# Minibinder design against a Halorussus DUF7344 domain-containing protein

Target, a DUF7344 domain-containing protein from Halorussus: MEFETAFDLLSNEYRRAVVALLDEEGSVPRDKLTARLLARGVGVSAEDDRTNRRQLRIALHHNHLPRLADAGVVTDDGEAITPTEELADLAAWLDESSHVAPTATTDLDDQLLAFYA

Starting binder: MSVLERRVEAVRANLLAAIRILTLFKREVEENGASSERSERTAKKLREEVKAIRRRLRRFEAALARERARRRRQ

All structures and effects on binding described here were predicted by computer, not measured.

## 1. Lys45→Pro + Leu46→His + Phe60→Tyr + Ala63→Leu

In the binder's second helix, Lys45 formed a salt bridge with target Asp8, and Leu46 touched target Ser11. Phe60 lay along the target's Val44–Glu47 loop, whose end Ala63 grazed.

The changed binder was predicted to bind about as avidly as the starting design, which remained the best design so far. Pro45 gave up the salt bridge, but His46 hydrogen-bonded to the backbone of target Phe7, and Tyr60 to that of target Ser45 and Ala46. Leu63 added little. Gains and losses may have cancelled.

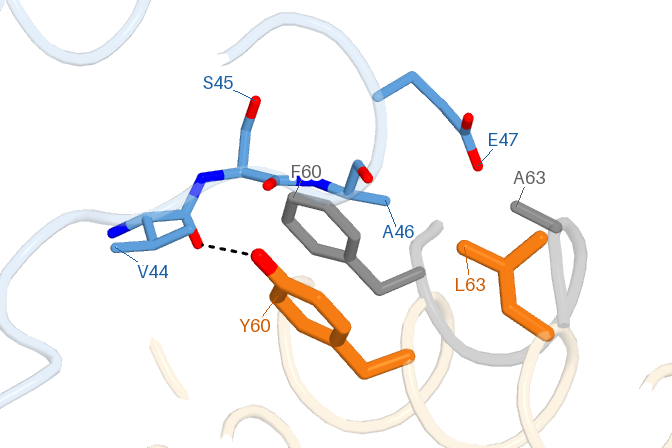
Binder changes Phe60→Tyr + Ala63→Leu beside target Val44 to Glu47, with old side chains gray, new ones orange and target residues blue. Each close-up shows one of several predicted models, with close polar atoms joined by dashes; a bond that most other predictions lack is treated as absent in the text.

## 2. Ser39→Ala + Phe60→Leu

Binder Ser39 hydrogen-bonded to target Glu4, while Phe60 covered the Val44 loop at the far end of the interface.

With these changes, predicted affinity fell sharply. Ala39 still touched Glu4 but had no hydroxyl to bond with, and Leu60 made no lasting contact. Binder Ile19 also left target Pro102 and Leu108. Loosening both ends together probably did the damage.

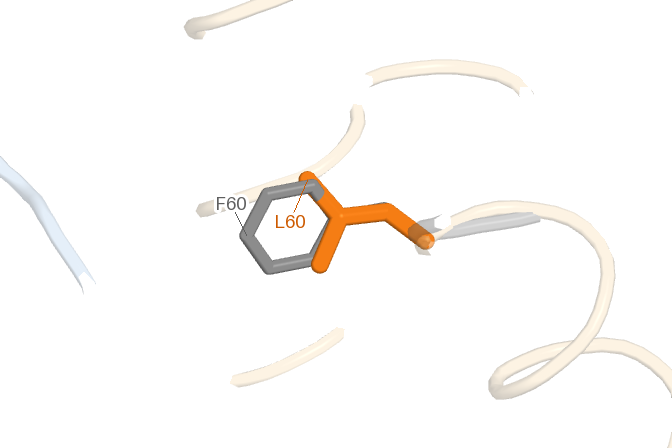
Binder change Phe60→Leu, with the old binder overlaid on the new pose.

## 3. Arg20→Gln + Glu28→Leu + Ser36→Ile + Lys45→Asp

In the binder's first helix, Arg20 lay against target Ser97 and Ser98 and hydrogen-bonded to the Val100 backbone, while Glu28 touched target Phe3 and Trp93. Ser36, in the binder's loop, brushed target Glu4, and Lys45 paired with target Asp8.

Adding these changes was expected to make binding much weaker. Gln20 kept the backbone bond and Leu28 also reached target Phe7, but Ile36 lost touch. Asp45 placed a negative charge beside Asp8, and turning that attraction into repulsion was one likely cost.

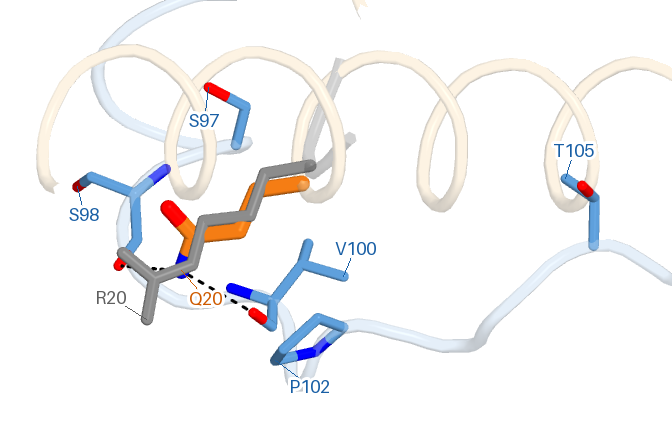
Binder change Arg20→Gln near target Ser97, Ser98 and Val100.

## 4. Arg20→Met + Arg38→Ile + Ile53→Ala + Arg66→Gly

Binder Arg20 bonded to the target's Val100 backbone, and Arg38 had a salt bridge to target Glu2 and a hydrogen bond to Thr5. Ile53 only skimmed target Arg16, and Arg66 had no stable partner.

Once changed, the binder was predicted to grip far more loosely than the best design so far. It moved on the target, with Met20 touching target Ser97 and Ala101, Ile38 touching Glu4, and Ala53 and Gly66 out of contact. Nonpolar side chains could not replace the arginines' polar bonds, which plausibly explained much of the loss.

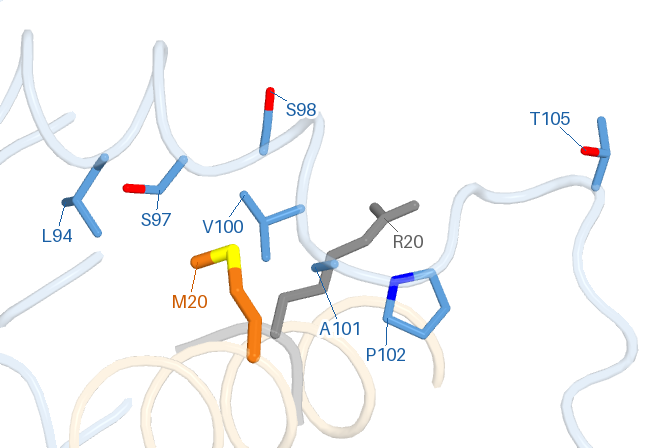
Binder change Arg20→Met near target Ser97, Val100 and Ala101.

## 5. Ile21→Leu + Thr42→Ile

Binder Ile21 sat among target Phe7, Arg16 and Ser97. Thr42 met the same Phe7 from the second helix.

Modelled binding after these changes was far worse than that of the best design so far. No reliable placement of the binder emerged, so there were no contacts to explain the result or apportion it between the changes.

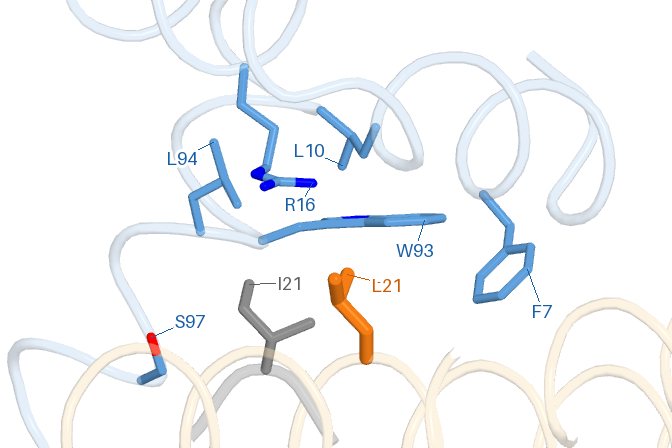
Binder change Ile21→Leu among target Phe7, Arg16, Leu94 and Ser97.

## 6. Arg7→Phe + Arg12→Lys

Binder Arg7 lay against target Val44, hydrogen-bonded to the Glu47 backbone and formed a salt bridge with target Asp49. Arg12 lightly touched target Tyr116.

For this pair, predicted binding worsened. Phe7 of the binder met target Gly41 and Val44, and Lys12 grazed target Leu108. The binder shifted, and its Arg20 lost the backbone bond. A ring with neither charge nor hydrogen-bond donors may have suited this acidic loop less well.

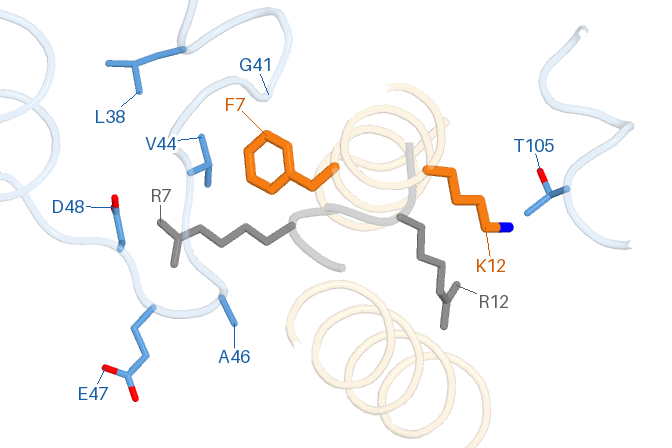
Binder changes Arg7→Phe + Arg12→Lys, with target residues including Gly41, Val44 and Glu47.

## 7. Ile21→Phe + Glu61→Tyr

Binder Ile21 contacted target Phe7, Arg16 and Ser97, whereas Glu61 hardly reached target Phe115.

The resulting binder was expected to bind about as avidly as the best design so far, and did not replace it. Phe21 extended to target Leu10 and Leu94, and Tyr61 settled against target Leu112 and Phe115. The binder also moved, and its Arg7 and Asn14 lost their original hydrogen bonds, perhaps offsetting the extra hydrophobic contact.

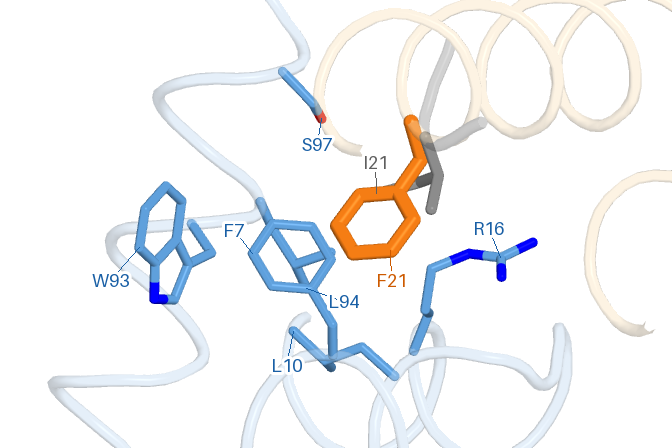
Binder change Ile21→Phe among target Phe7, Leu10, Arg16 and Leu94.

## 8. Asn32→Leu + Lys45→Ala + Glu49→Gln + Phe60→Thr

Binder Asn32 brushed target Phe3, Lys45 paired with target Asp8, and Phe60 covered the Val44 loop. Glu49 formed a salt bridge with target Arg16 and a hydrogen bond to the Glu13 backbone.

Where these changes were made, computed affinity dropped steeply, and the bound arrangement was uncertain. Removing charged partners for both Asp8 and Arg16, along with the ring at position 60, probably left too little to hold the second helix.

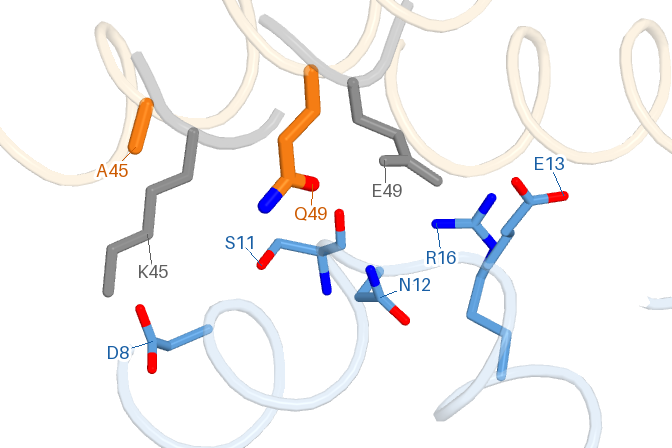
Binder changes Glu49→Gln + Lys45→Ala, overlaid on the earlier pose near target Asp8, Glu13 and Arg16.

## 9. Phe25→Met + Arg56→Ile

Binder Phe25 rested against target Phe3, Glu4 and Phe7. Arg56 had a salt bridge to target Glu13 and a hydrogen bond to the Val44 backbone.

Adding this pair was predicted to weaken binding greatly, and it gave no dependable complex. Methionine lacks a ring to set against the target's phenylalanines, and an isoleucine side chain cannot hydrogen-bond. Either loss could have mattered.

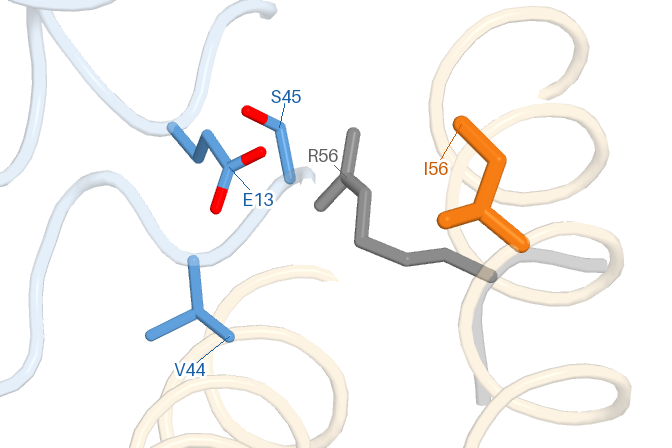
Binder change Arg56→Ile, overlaid on the earlier pose near target Glu13, Val44 and Ser45.

## 10. Glu49→Ile + Arg58→Glu

Binder Glu49 touched target Ser11 and Asn12 and bonded to Arg16 and the Glu13 backbone. Arg58 had no regular target contact.

So changed, the binder was expected to hold on far more loosely than the best design so far, and it could not be placed with confidence. Losing the carboxylate beside Arg16 was the likelier cause, although Glu58 also made the binder less positive toward an acidic target.

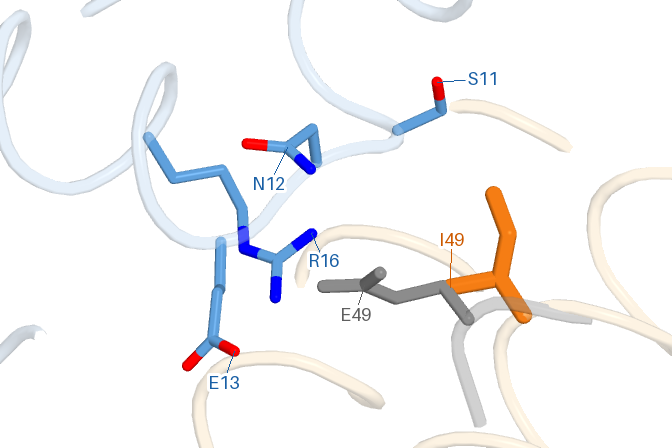
Binder change Glu49→Ile, overlaid on the earlier pose near target Ser11, Asn12, Glu13 and Arg16.

## 11. Ile19→Val + Val29→Trp

Binder Ile19 touched target Pro102 and Leu108, and Val29 touched target Phe3.

Predicted binding afterward was much poorer than that of the best design so far. The shorter Val19 kept only Pro102, while Trp29 spread over target Phe3 and Phe7. The binder shifted, separating its Leu24 from Phe7 and its Arg38 from target Glu2. The bulky tryptophan may have displaced a helix that already fitted.

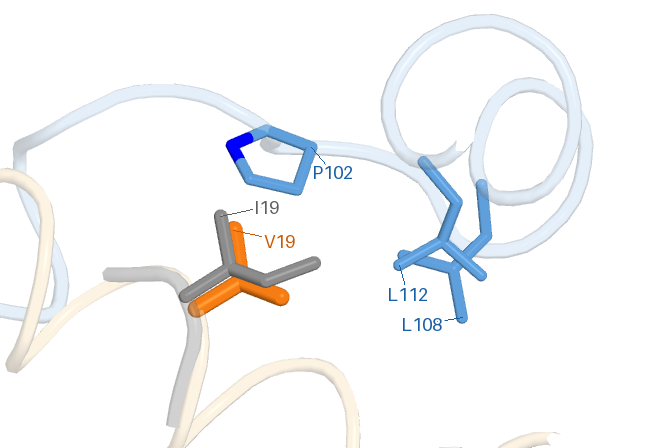
Binder change Ile19→Val near target Pro102, Leu108 and Leu112.

## 12. Arg58→Leu + Phe60→Met

Binder Arg58 stayed clear of the target, while Phe60 lay along the target's Val44–Glu47 loop.

Here modelled binding worsened. Leu58 made no contact either, Met60 only grazed Val44, and the binder slid into a different position. A flexible chain seemed to cover this loop less well than a flat ring.

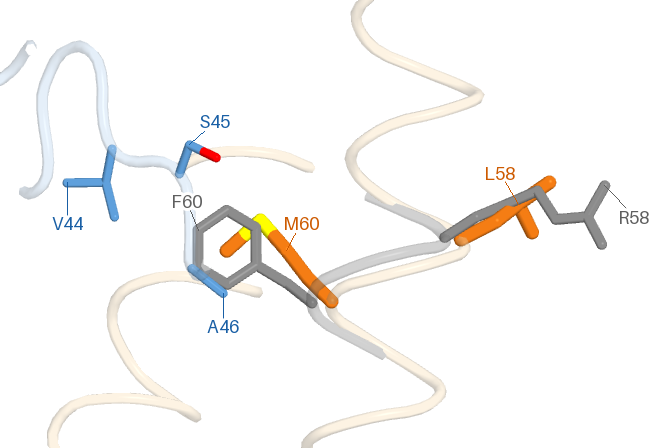
Binder changes Phe60→Met + Arg58→Leu, with the old binder overlaid on the new pose near target Val44, Ser45 and Ala46.

## 13. Val11→Leu + Phe25→Arg

Binder Val11 touched target Val44, and Phe25 lay against target Phe3, Glu4 and Phe7.

This binder was predicted to bind less avidly than the best design so far. Leu11 lost Val44, and the binder moved enough to break backbone bonds made by its Arg7 and Arg20. Arg25 still reached both target phenylalanines, but a charged group was probably a poorer match for them.

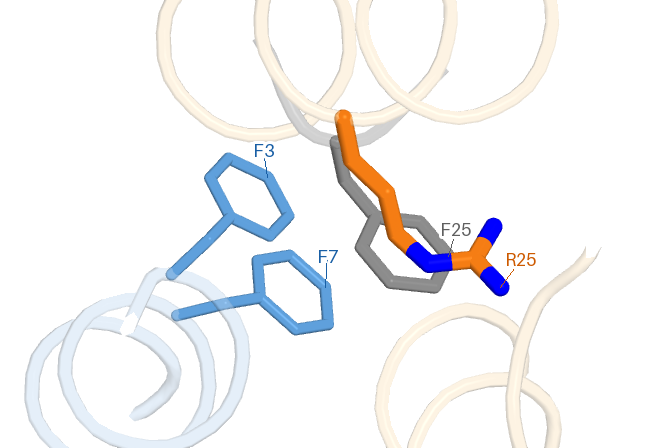
Binder change Phe25→Arg, with the old binder overlaid on the new pose near target Phe3 and Phe7.

## 14. Ala17→Gln + Arg56→Gln

Binder Ala17 did not reach the target. Arg56 bonded to target Glu13 and the Val44 backbone.

With these changes, predicted affinity climbed, and both were carried forward in a new best design so far. Gln17 lay against target Arg16 and hydrogen-bonded to it, as binder Asn14 now also did. Gln56 gave up the salt bridge but kept the backbone bond. The fuller set of polar partners around Arg16 plausibly drove the gain, though neither change was tested alone.

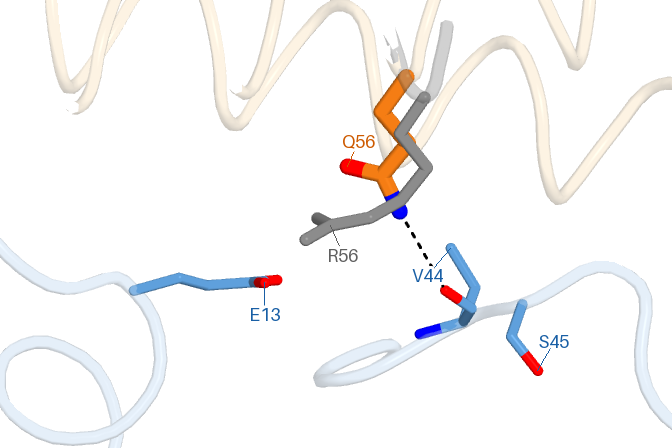
Binder change Arg56→Gln near target Glu13, Val44 and Ser45.

## 15. Arg7→Glu + Arg12→Leu + Arg20→His + Glu49→Lys

In the updated binder, Arg7 paired with target Asp49, Arg12 touched target Phe115 and Tyr116, and Arg20 bonded to the Val100 backbone. Binder Glu49 paired with target Arg16.

Adding these changes was expected to make binding far weaker, and no trustworthy pose was found. The charge reversals at binder positions 7 and 49 would each have replaced a salt bridge with repulsion, a likely explanation.

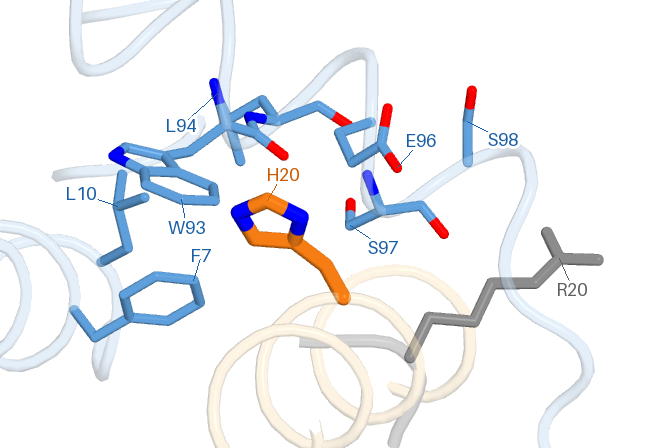
Binder change Arg20→His, overlaid on the earlier pose near target Trp93, Glu96, Ser97 and Ser98.

## 16. Arg20→Trp + Arg27→Val + Glu30→Ile + Glu61→Ala

Binder Arg20 touched target Ser97 and bonded to the Val100 backbone, and Arg27 formed a salt bridge with target Glu96. Neither Glu30 nor Glu61 engaged the target.

The changed binder's predicted grip was far looser than that of the best design so far. Trp20 bonded instead to the backbone of target Trp93, and the other new residues made no lasting contact. The binder shifted, pulling its Arg7 off the Val44 loop. Bulk at position 20 and the missing Glu96 bridge may both have contributed.

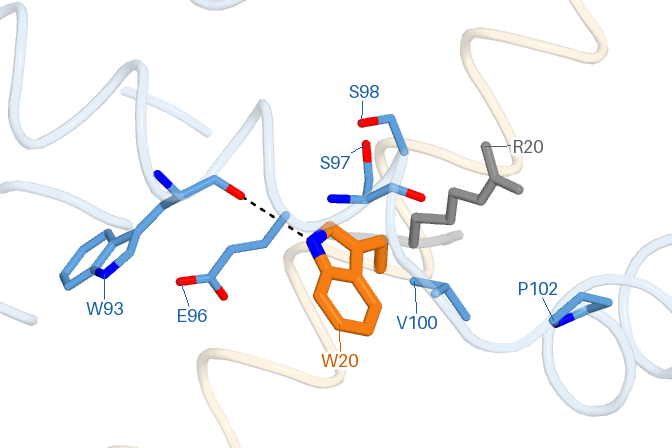
Binder change Arg20→Trp near target Trp93, Glu96, Ser97 and Val100.

## 17. Leu46→Phe + Phe60→Leu

Binder Leu46 touched target Phe7 and Ser11, and Phe60 touched target Ser45 and Ala46.

Computed binding after this pair was worse than that of the best design so far. Phe46 additionally reached target Leu10, and Leu60 kept the same neighbours, so the contacts did not explain the loss. Steps 2 and 12 pointed tentatively to the missing ring at position 60.

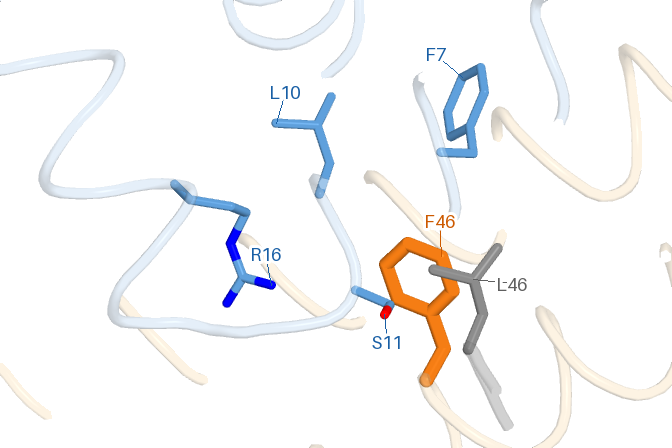
Binder change Leu46→Phe near target Phe7, Leu10, Ser11 and Arg16.

## 18. Arg20→Asp + Leu24→Tyr

Binder Arg20 bonded to the target's Val100 backbone. Leu24 nestled among target Phe7, Trp93, Glu96, Ser97 and Val100.

For these changes, predicted binding worsened greatly. Asp20 touched only target Ala101, while Tyr24 gained target Phe3 but left Phe7 and Glu96 as the binder moved. Aspartate cannot donate arginine's hydrogen bond, and tyrosine may have been too large for the leucine's place.

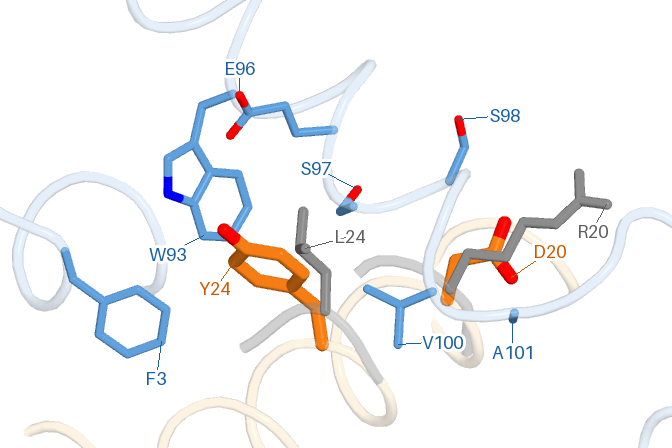
Binder changes Leu24→Tyr + Arg20→Asp near target Phe3, Trp93, Ser97, Val100 and Ala101.

## 19. Ile21→Leu + Asn32→Arg + Leu46→Phe + Glu49→Asp

Binder Ile21 contacted target Phe7, Arg16 and Ser97, and Asn32 brushed target Phe3. Leu46 touched target Phe7 and Ser11, and Glu49 bonded to target Arg16 and the Glu13 backbone.

This binder was expected to bind more avidly than the best design so far, and all its changes were kept. Leu21 traded Phe7 for target Leu94, Phe46 covered Phe7 and reached target Leu10, and Arg32 lay against Phe3. Asp49 preserved the glutamate's bonds, while binder Arg38 and Arg47 gained salt bridges to target Glu4 and Asp107.

Leu21 and Phe46 may have filled the hydrophobic patch better together. Each had appeared in a poorer design, in steps 5 and 17, so the result could be credited only to the combination.

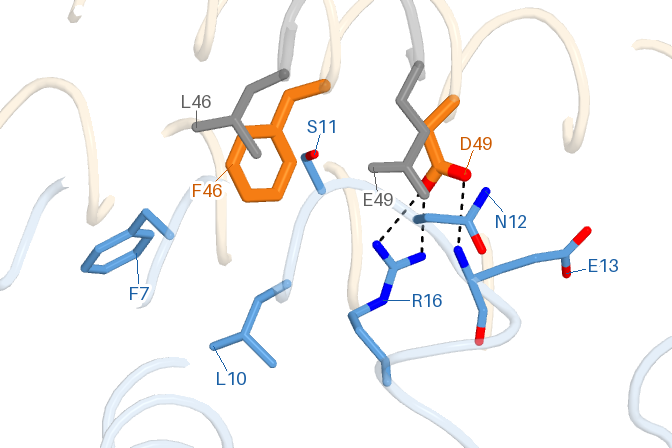
Binder changes Glu49→Asp + Leu46→Phe near target Phe7, Leu10, Ser11, Glu13 and Arg16.

## The final design

The best design overall came from step 19 and included the changes from step 14. It had a confidently modelled interface and was predicted to bind better than the starting binder.

Final binder: MSVLERRVEAVRANLLQAIRLLTLFKREVEERGASSERSERTAKKFREDVKAIRRQLRRFEAALARERARRRRQ

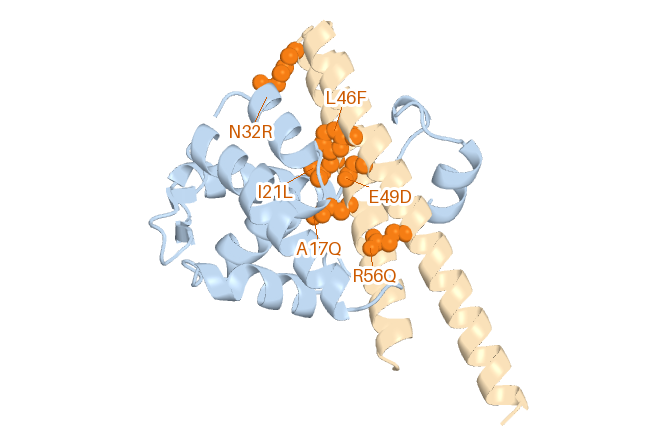
The whole final complex, with the target pale blue, the binder pale orange and side chains that differ from the start as orange spheres.

## What the target wants from a binder

The predictions favored a hydrophobic centre, with binder Leu21, Leu24, Phe25, Val29 and Phe46 covering target Phe3, Phe7, Leu10, Trp93 and Leu94, and Ile19 reaching target Pro102 and Leu108. Aromatic rings were tolerated at binder positions 21 and 46, whereas designs with added bulk at 24 or 29 fared badly.

Around that centre, they favored matched polar groups. Target Arg16 was best served by an acid at binder position 49 and a glutamine at 17. Binder Arg20 and Gln56 supplied hydrogen bonds to the backbone of target Val100 and Val44, while Arg38, Lys45 and Arg47 met the target's acidic side chains. At binder position 60, phenylalanine or tyrosine suited the Val44 loop.

Every design that replaced binder Arg20 or Phe25, removed the acid at 49 or lost the ring at 60 was predicted to bind worse, as were those that placed an acid at 7 or 45, facing the target's aspartates. These were the changes to avoid, although none was tested on its own.